# A nanobody against a Chloroflexota cupin

A tryptophan on a β-strand was the landmark of this site on the cupin domain-containing protein from Chloroflexota. The surrounding strands and loops mixed nonpolar side chains with threonines and charged residues. All structures and binding changes described here were predicted by computation, not measured.

Target sequence: MTPILYPNWKEKVVFSAAGPQPQTLVETDKFKAVLVGLEAGQKIPQHPAPIAVYHFLEGTGWMIVNGERFAVAPGVTVVAPHGAKRGVEAETRIAFLGVHGSSGQ

Starting nanobody: QVQLQESGGGLVQPGGSLRLSCAASGSTFDIALMGWYRQAPGKQRELVAAIDIGGRASYADSVKGRFTISRDNAKNTVYLQMNSLKPEDTAVYYCTAIVLSSSKRYWGQGTQVTVSS

A model of the two together, with the target as the first chain:
């Protein structure tokens, strides 16, 4: 794999009226990194996934992990344990970086 | 804990203007977002406008161009300037704040805005 540069996350992230459109930055057999945009009012329903780190770049809203709600804003980092159900609810337009372990699927 | 106190509601004729204020008090050091929702009788509470700590504002489509939200971070106060008011703007207006450290949303008690010819 050669180095990959994304100099401006704002040019990579996608916002869509149809819902969140994750943009893959890199995917390997060990982990996947994505940029995700949500318009205000959009949600990612809670779902189980591998251990992950979520870092919020823009906007305000909520991240839900196993039913517990955390307020999120730029600079907030949330770590979701392996197998935890996690979701996102946008109060304003939100952008975040997600890095999760490979599911092997 | 955060307490929110609204003021500035009232009765106004169509085409008129009002300025709402909301002051936050208590543990206010990490308010991420302040804003306004409204609820007309028989309707769901809906977003009107919100502003983050950096001053980035968002608006419902129904109020764009007529309403302006602003924030004085030093006073933990948010303002809603409402111009060109219509009967459809009649509602109870609720101030809201999202606080990071508590992971909670707080609501004010609401202020009535009535636009009537």
């Amino acid at each position: 794999m050669t180095p990959i540069l994304y100099p401006n996350w704002k040019e990579k992230v996608v916002f869509s009226a149809a819902g969140p459109q994750p943009q893959t930055l890199v995917e390997t057999d060990k982990f996947k990194a994505v940029l995700v945009g949500l318009e205000a009012g959009q949600k990612i329903p809670q779902h189980p996934a591998p251990i992950a780190v979520y870092h919020f770049l823009e906007g305000t809203g909520w991240m839900i992990v196993n039913g517990e709600r955390f307020a999120v804003a730029p600079g907030v980092t949330v770590v979701a344990p392996h197998g935890a159900k996690r979701g996102v609810e946008a109060e304003t337009r939100i952008a975040f970086l997600g890095v999760h372990g490979s599911s092997g699927q | 804990q955060v307490q929110l106190q609204e003021s500035g509601g009232g009765l106004v004729q169509p085409g008129g203007s009002l300025r709402l204020s909301c002051a936050a008090s208590g543990s206010t050091f990490d308010i991420a977002l302040m804003g306004w929702y409204r609820q007309a009788p028989g309707k769901q509470r809906e977003l009107v406008a919100a502003i983050d700590i950096g001053g980035r504002a968002s608006y419902a489509d129904s109020v764009k161009g007529r309403f302006t939200i602003s924030r004085d971070n030093a006073k933990n106060t948010v303002y809603l300037q409402m111009n060109s008011l219509k009967p459809e703007d009649t509602a109870v207006y609720y101030c809201t704040a999202i606080v990071l450290s508590s992971s909670k949303r707080y609501w004010g008690q609401g202020t009535q805005v009535t636009v009537s010819s």

Numbering ran sequentially along each chain, not by an antibody scheme. At the start, the binder's Leu33 in CDR1 lay against target Thr60, Arg56 in CDR2 against target Glu58, and framework Tyr37 hydrogen-bonded to target Glu91. CDR3 covered the target's Trp62, Phe70 to Ala73, and Val76, and also reached Thr60 and Glu91. Every replacement was in the binder, and each mutant was built from and compared with the best design so far.

## Around target Thr60 and Ala73

The first mutant changed alanine 32 to valine and isoleucine 53 to serine. Ala32 had only grazed target Thr60 and Ala73, and Ile53 had no lasting contact. The mutant scored above the start and was carried forward. Val32 rested against both target residues, plausibly filling a small gap, while Ser53 stayed free. Elsewhere, binder Asp52 gained packing and a hydrogen bond with target Thr92, binder Ser58 bonded to the backbone of target Glu91, and binder Leu100 let go of target Ala73.

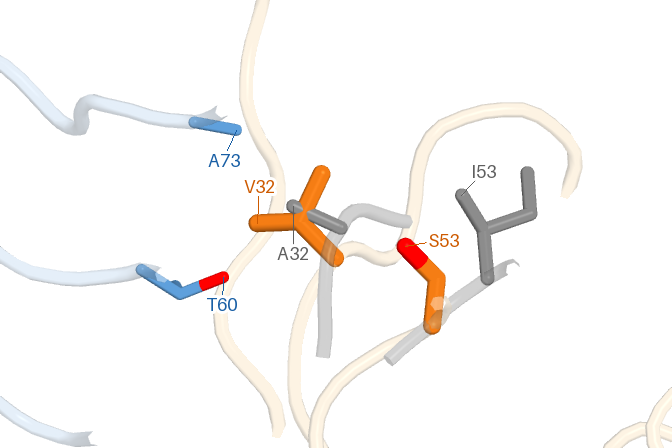
Alanine 32 to valine and isoleucine 53 to serine, with old side chains gray, new ones orange, and target Thr60 and Ala73 blue. Throughout, dashed lines are the polar contacts of just the one model drawn; the discussion ignores those that don't recur across predictions.

## CDR3 and the surroundings of target Glu91

The next mutant changed leucine 100 to tryptophan and arginine 105 to lysine. Leu100 had covered target Ala71, Val72 and Val76, and Arg105 had formed a salt bridge with target Glu91. The pair was predicted to diminish binding greatly. No reliable binding arrangement emerged, so any explanation was tentative. Lysine kept the charge, making the bulky indole the likelier culprit.

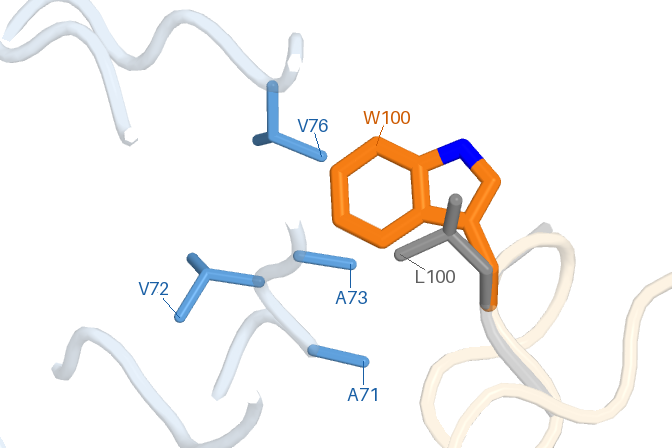
Leucine 100 to tryptophan, overlaid on the earlier pose beside target Ala71, Val72, Ala73 and Val76.

Aspartate 52 to threonine came with serine 103 to alanine. Asp52 had touched target Thr60 and bonded to Thr92, while Ser103 had met target Phe70 and bonded to the backbone of Ala71. This mutant scored far below the best design so far and could not be placed with confidence. Disrupting either hydrogen bond might have been responsible.

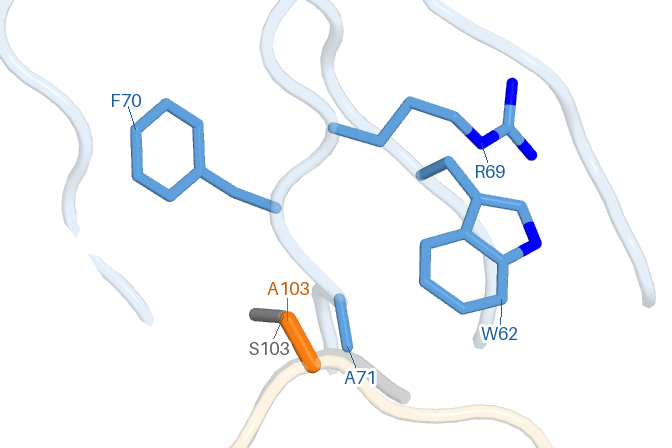
Serine 103 to alanine, overlaid on the earlier pose near target Phe70 and Ala71.

Leucine 100 to methionine and serine 103 to threonine altered two residues that had lain along target Phe70 to Val72. They were predicted to destabilize the complex severely, and its geometry became uncertain. Both replacements were chemically mild, suggesting that exact shape mattered along this stretch.

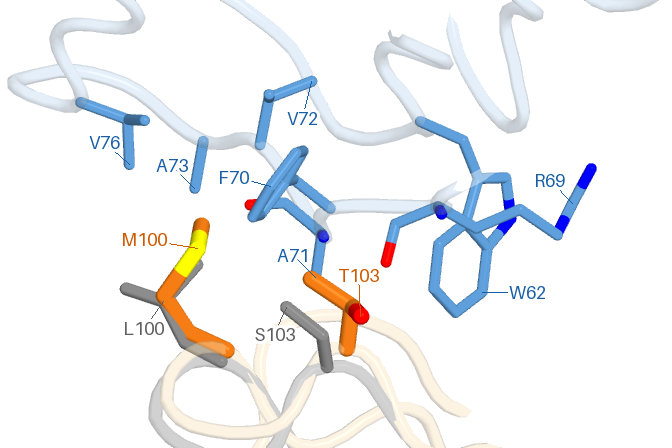
Leucine 100 to methionine and serine 103 to threonine, overlaid on the earlier pose along target Arg69 to Ala73.

Leucine 33 to isoleucine was paired with aspartate 52 to asparagine. Leu33 had touched target Thr60 and Glu91, and Asp52 target Thr60 and Thr92. The mutant scored far below the best design so far, with no dependable structure. Size hardly changed, so the shifted branch or the lost charge may have mattered.

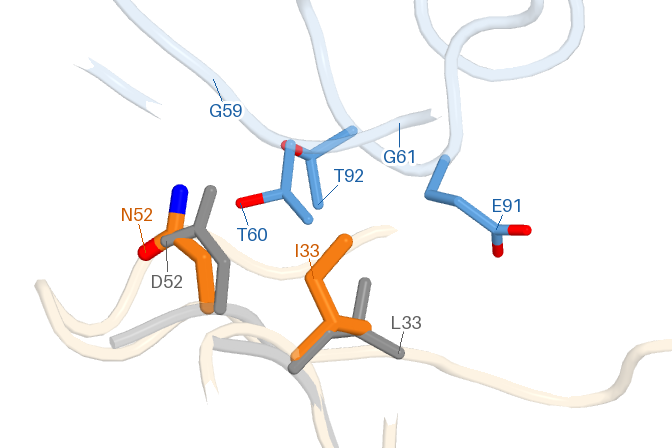
Leucine 33 to isoleucine and aspartate 52 to asparagine, overlaid on the earlier pose by target Thr60, Glu91 and Thr92.

Serine 58 to tyrosine and arginine 105 to leucine replaced two polar partners of target Glu91. The combination was predicted to diminish binding sharply and left the nanobody's position unresolved. Leucine could not form the salt bridge, and tyrosine may have crowded the target loop.

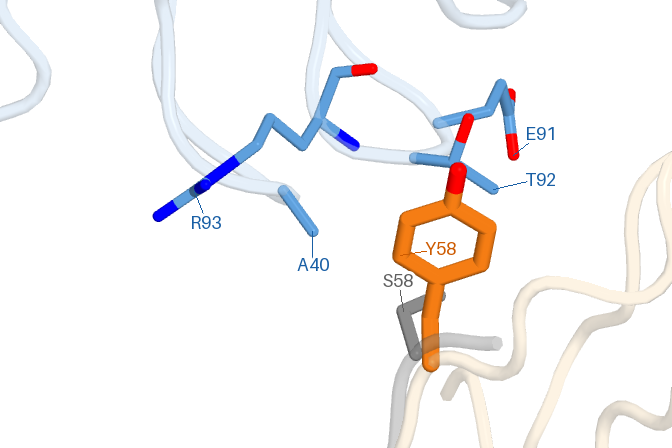
Serine 58 to tyrosine, overlaid on the earlier pose near target Ala40 and Glu91.

Another mutant changed isoleucine 98 to lysine and leucine 100 to histidine. Ile98 had leaned on target Trp62 and Glu91, and Leu100 on the patch around target Val72. The replacements were predicted to destabilize the complex greatly. No trustworthy pose remained, probably because polar side chains suited these largely nonpolar contacts poorly, even with a glutamate near the lysine.

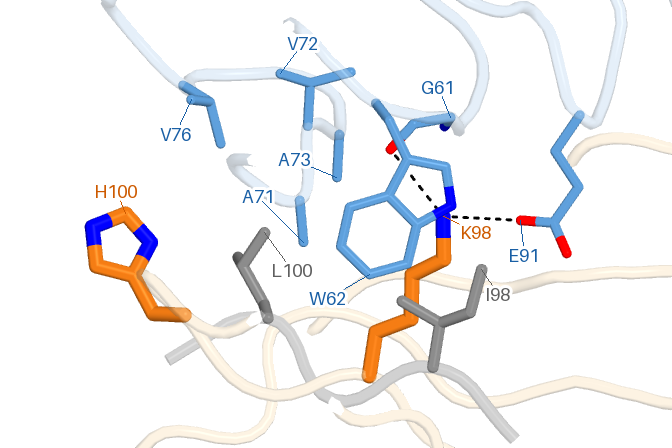
Isoleucine 98 to lysine and leucine 100 to histidine, with target Trp62, Val72, Val76 and Glu91.

Aspartate 52 to tyrosine and arginine 105 to threonine altered the partners of target Thr92 and Glu91, respectively. The mutant scored far below the best design so far and lacked a credible placement. The ring may not have fitted, and short, neutral threonine could not supply a salt bridge.

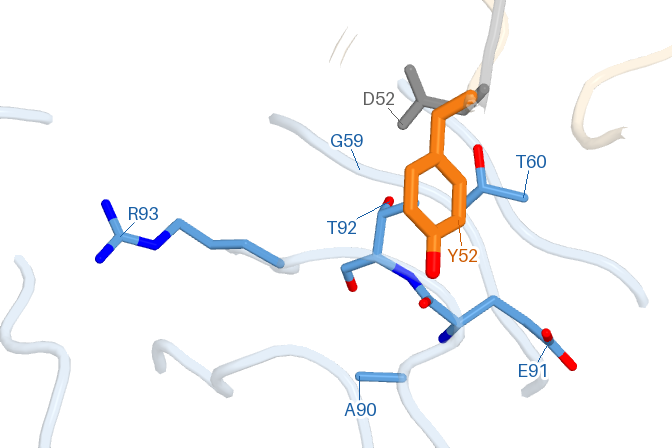
Aspartate 52 to tyrosine, overlaid on the earlier pose by target Thr60 and Thr92.

## Target Glu58 and the patch around Ala73

Valine 32 to histidine was combined with arginine 56 to aspartate. Val32 had sat against target Thr60 and Ala73, while Arg56 had touched target Thr92 and formed a salt bridge with Glu58. The pair was predicted to diminish binding greatly, and no contacts could be assigned. Crowding by histidine and repulsion between the acids were both plausible.

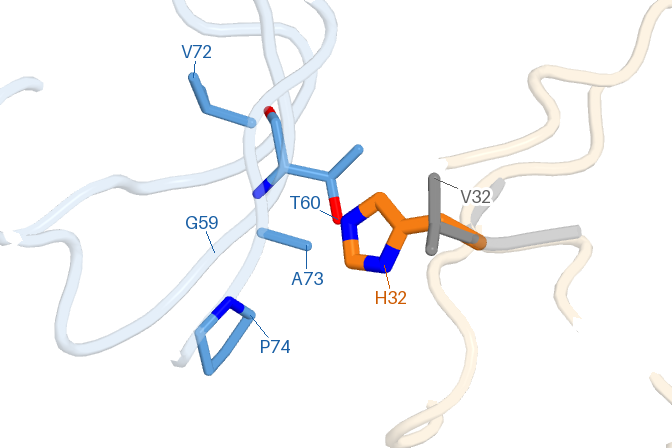
Valine 32 to histidine, overlaid on the earlier pose near target Thr60 and Ala73.

Leucine 33 to valine and arginine 56 to glutamate followed. Leu33 had reached target Thr60 and Glu91, and Arg56 target Glu58 and Thr92. The mutant scored far below the best design so far, without a settled pose. Valine may have been too short, and glutamate would have faced a like charge.

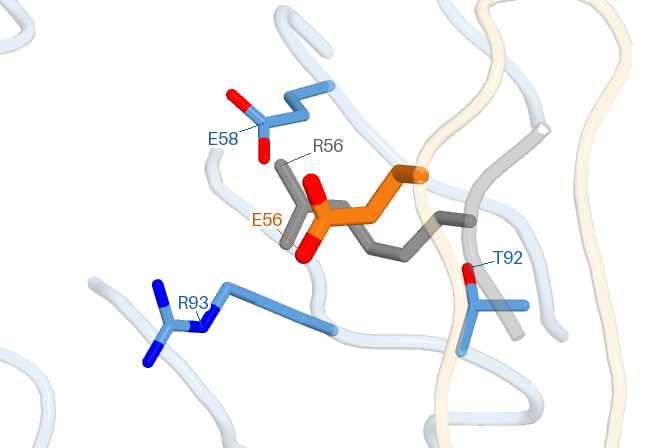
Arginine 56 to glutamate, with target Glu58, Thr92 and Arg93.

Valine 32 to alanine restored the original residue beside target Thr60 and Ala73, while arginine 56 to serine replaced the partner of target Glu58. This mutant scored below the best design so far. Both smaller residues merely brushed their neighbours, and binder Asp52 lost its hold on target Thr92, although binder Leu100 regained target Ala73. Thinner packing was the likely cost.

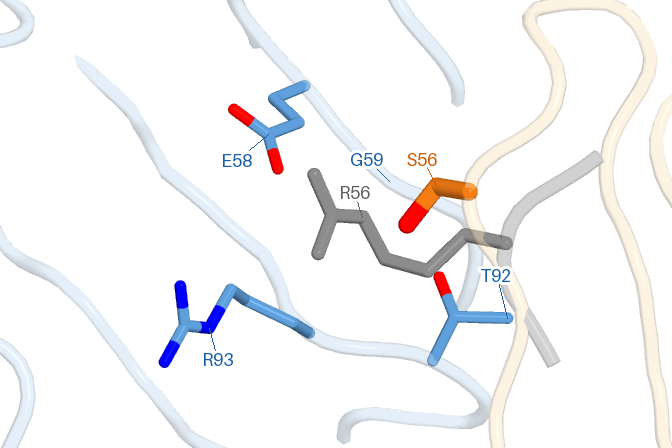
Arginine 56 to serine, with target Glu58 and Thr92.

One mutant combined valine 32 to asparagine, valine 99 to phenylalanine, leucine 100 to isoleucine and serine 103 to threonine. Val99 had only skimmed target Ala71, while the others had together covered target Thr60, Phe70 to Ala73, and Val76. The set was predicted to destabilize the complex severely and gave no reliable structure. New β-branches in CDR3 might have spoiled the fit, but no single cause was isolated.

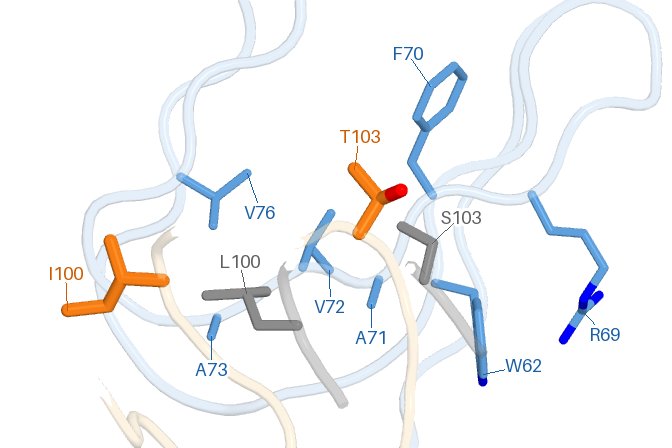
Serine 103 to threonine and leucine 100 to isoleucine, with target Phe70, Ala71, Val72 and Val76.

Arginine 56 to asparagine and leucine 100 to phenylalanine changed the residues facing target Glu58 and the Val72 patch. They were predicted to diminish binding steeply, and the orientation became unclear. Asparagine may have offered too little packing surface, or the rigid ring may have fitted poorly.

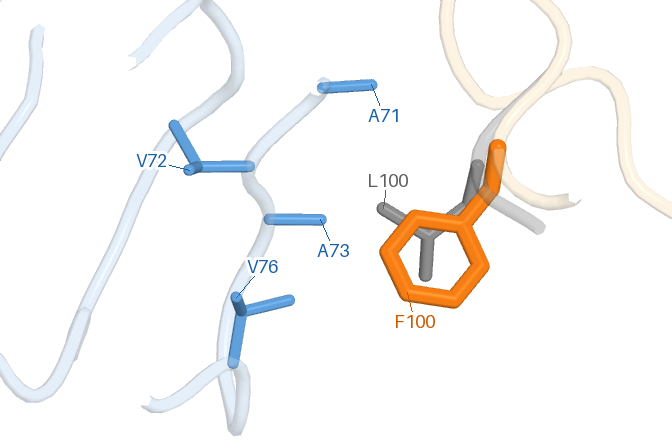
Leucine 100 to phenylalanine, with target Ala71, Val72, Ala73 and Val76.

## The target's Glu91 loop and its neighbours

Serine 58 to alanine came with serine 102 to glutamate. Binder Ser58 had bonded to the backbone of target Glu91, and Ser102 had no steady partner. The pair was predicted to boost binding, and both replacements were kept. Ala58 lightly touched target Ala40 and Glu91, and Glu102 made no lasting contact. The hydrogen bond thus appeared dispensable, but the contacts did not explain the gain.

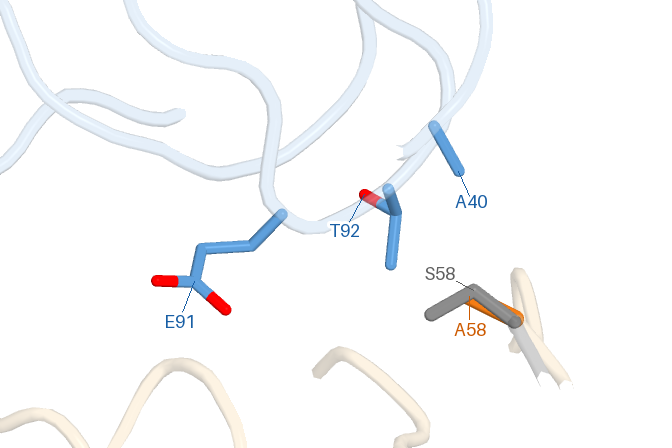
Serine 58 to alanine, with target Ala40, Glu91 and Thr92.

Valine 32 to isoleucine and leucine 33 to phenylalanine enlarged two residues that had shared target Thr60. The mutant scored far below the best design so far and had no convincing pose. There may have been too little room under CDR1.

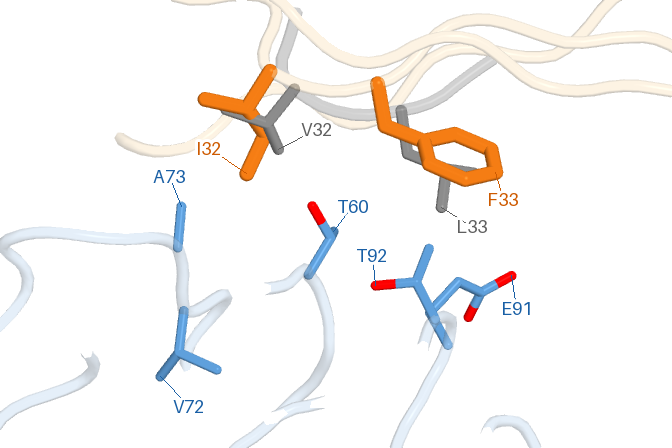
Leucine 33 to phenylalanine and valine 32 to isoleucine, with target Thr60, Ala73 and Glu91.

Next came arginine 56 to lysine, leucine 100 to asparagine, serine 103 to alanine and lysine 104 to alanine. In that order, the old residues had paired with target Glu58, covered the Val72 patch, bonded to target Ala71 and grazed target Trp62. The mutant was predicted to destabilize the complex greatly. Its contacts were unresolved, but losing both a nonpolar side chain and a hydroxyl from CDR3 probably contributed.

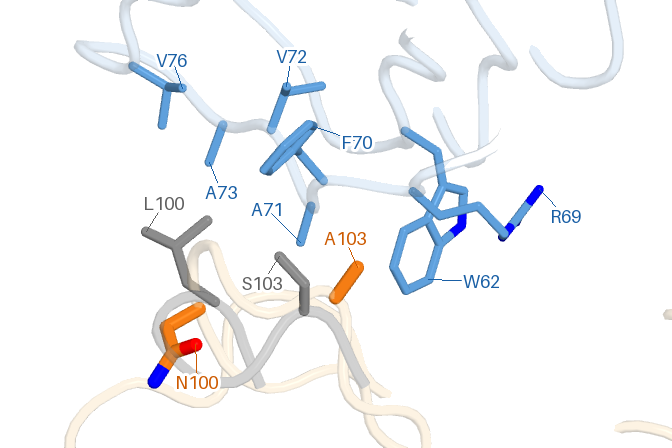
Leucine 100 to asparagine and serine 103 to alanine, overlaid on the earlier pose by target Phe70, Ala71 and Val76.

Phenylalanine 29 to serine, methionine 34 to arginine, arginine 56 to leucine and alanine 57 to isoleucine were made together. Only Arg56 had steadily touched the target, at Glu58 and Thr92. The set was predicted to stabilize the complex and was carried forward. Leu56 gave up the salt bridge but lay against target Glu58, Thr92 and now Arg93, while the other three made no steady contact. Packing on the carbon portions of those side chains may have compensated, though the gain could not be assigned to leucine alone.

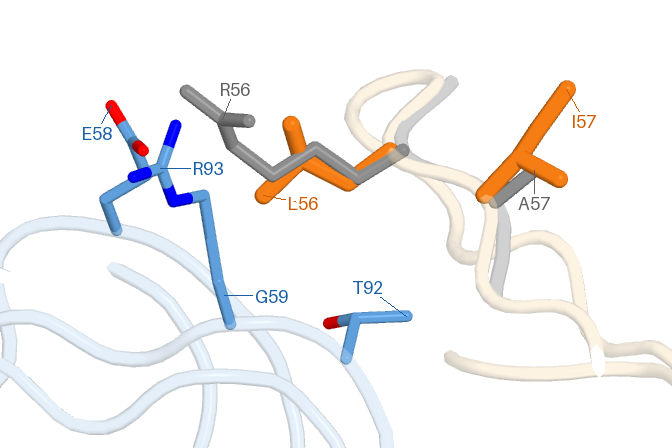
Arginine 56 to leucine and alanine 57 to isoleucine, with target Glu58, Thr92 and Arg93.

## From target Glu58 to Trp62

Valine 32 to phenylalanine was paired with isoleucine 98 to methionine. Val32 had touched target Thr60 and Ala73, and Ile98 target Trp62 and Glu91. The mutant scored far below the best design so far. Phe32 kept only Ala73, whereas Met98 added target Thr60 and Gly61. Its wider reach may have reflected a shifted fit rather than a snugger one.

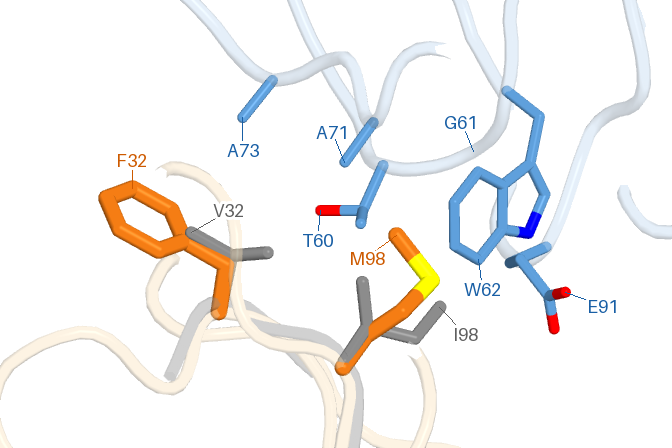
Isoleucine 98 to methionine and valine 32 to phenylalanine, with target Thr60, Trp62, Ala73 and Glu91.

Another mutant joined valine 32 to isoleucine, aspartate 52 to alanine, leucine 56 to proline and lysine 104 to isoleucine. Val32 had met target Thr60 and Ala73, and Asp52 had by then bonded to both Thr60 and Thr92. Leu56 had covered target Glu58, Thr92 and Arg93, and Lys104 had brushed target Trp62. The set was predicted to diminish binding greatly. Ile32 added a backbone hydrogen bond to Thr60 and Ile104 stayed marginal, but Ala52 scarcely reached the threonines and Pro56 kept only Glu58. Binder Leu100 also lost target Val72 and Ala73. These losses probably outweighed the new bond.

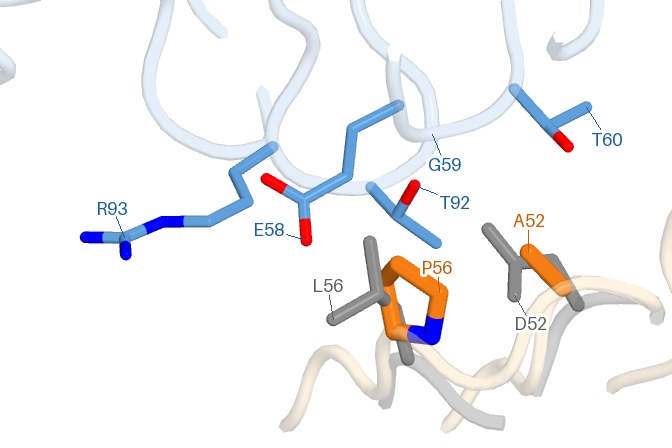
Leucine 56 to proline and aspartate 52 to alanine, with target Glu58, Thr60, Thr92 and Arg93.

## The whole interface

The best design overall scored far above the start and had a confidently predicted interface. Its new residues were Ser29, Val32, Arg34, Ser53, Leu56, Ile57, Ala58 and Glu102.

Final nanobody: QVQLQESGGGLVQPGGSLRLSCAASGSTSDIVLRGWYRQAPGKQRELVAAIDSGGLIAYADSVKGRFTISRDNAKNTVYLQMNSLKPEDTAVYYCTAIVLSESKRYWGQGTQVTVSS

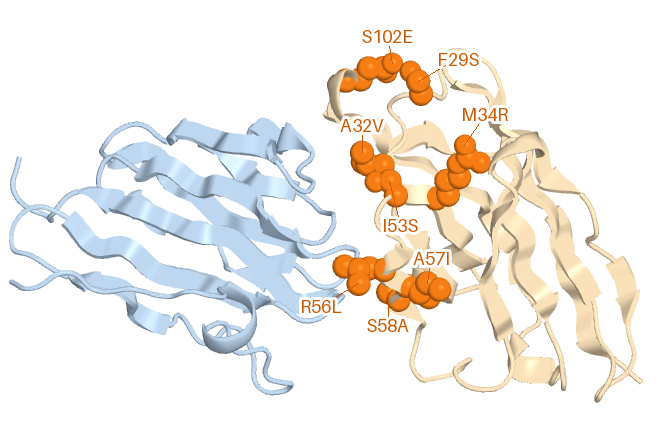
The final complex, with the target pale blue, the binder pale orange and side chains that differ from the start as orange spheres.

The predictions favored moderately sized aliphatic side chains on the binder: Val32 and Leu33 around target Thr60, Ile98 on target Trp62, and Leu100 on target Ala71, Val72, Ala73 and Val76. Binder position 56 appeared to need enough reach to pack on target Glu58 and Thr92, but no positive charge. The favored designs also kept a set of polar anchors, with Asp52 bonding to target Thr60 and Thr92, Ser103 to the backbone of target Ala71, and Tyr37 and Arg105 to target Glu91.

The predictions disfavored mutants with rings at binder positions 32, 33, 52, 58 or 100, an acid at 56, or polar residues at 98 and 100. Even conservative replacements of Leu33, Asp52, Leu100, Ser103 or Arg105 occurred only in mutants that scored far lower. Because replacements always came in groups and Tyr37 was never varied, the support was strongest for the pattern as a whole: compact nonpolar packing, with the polar anchors left in place.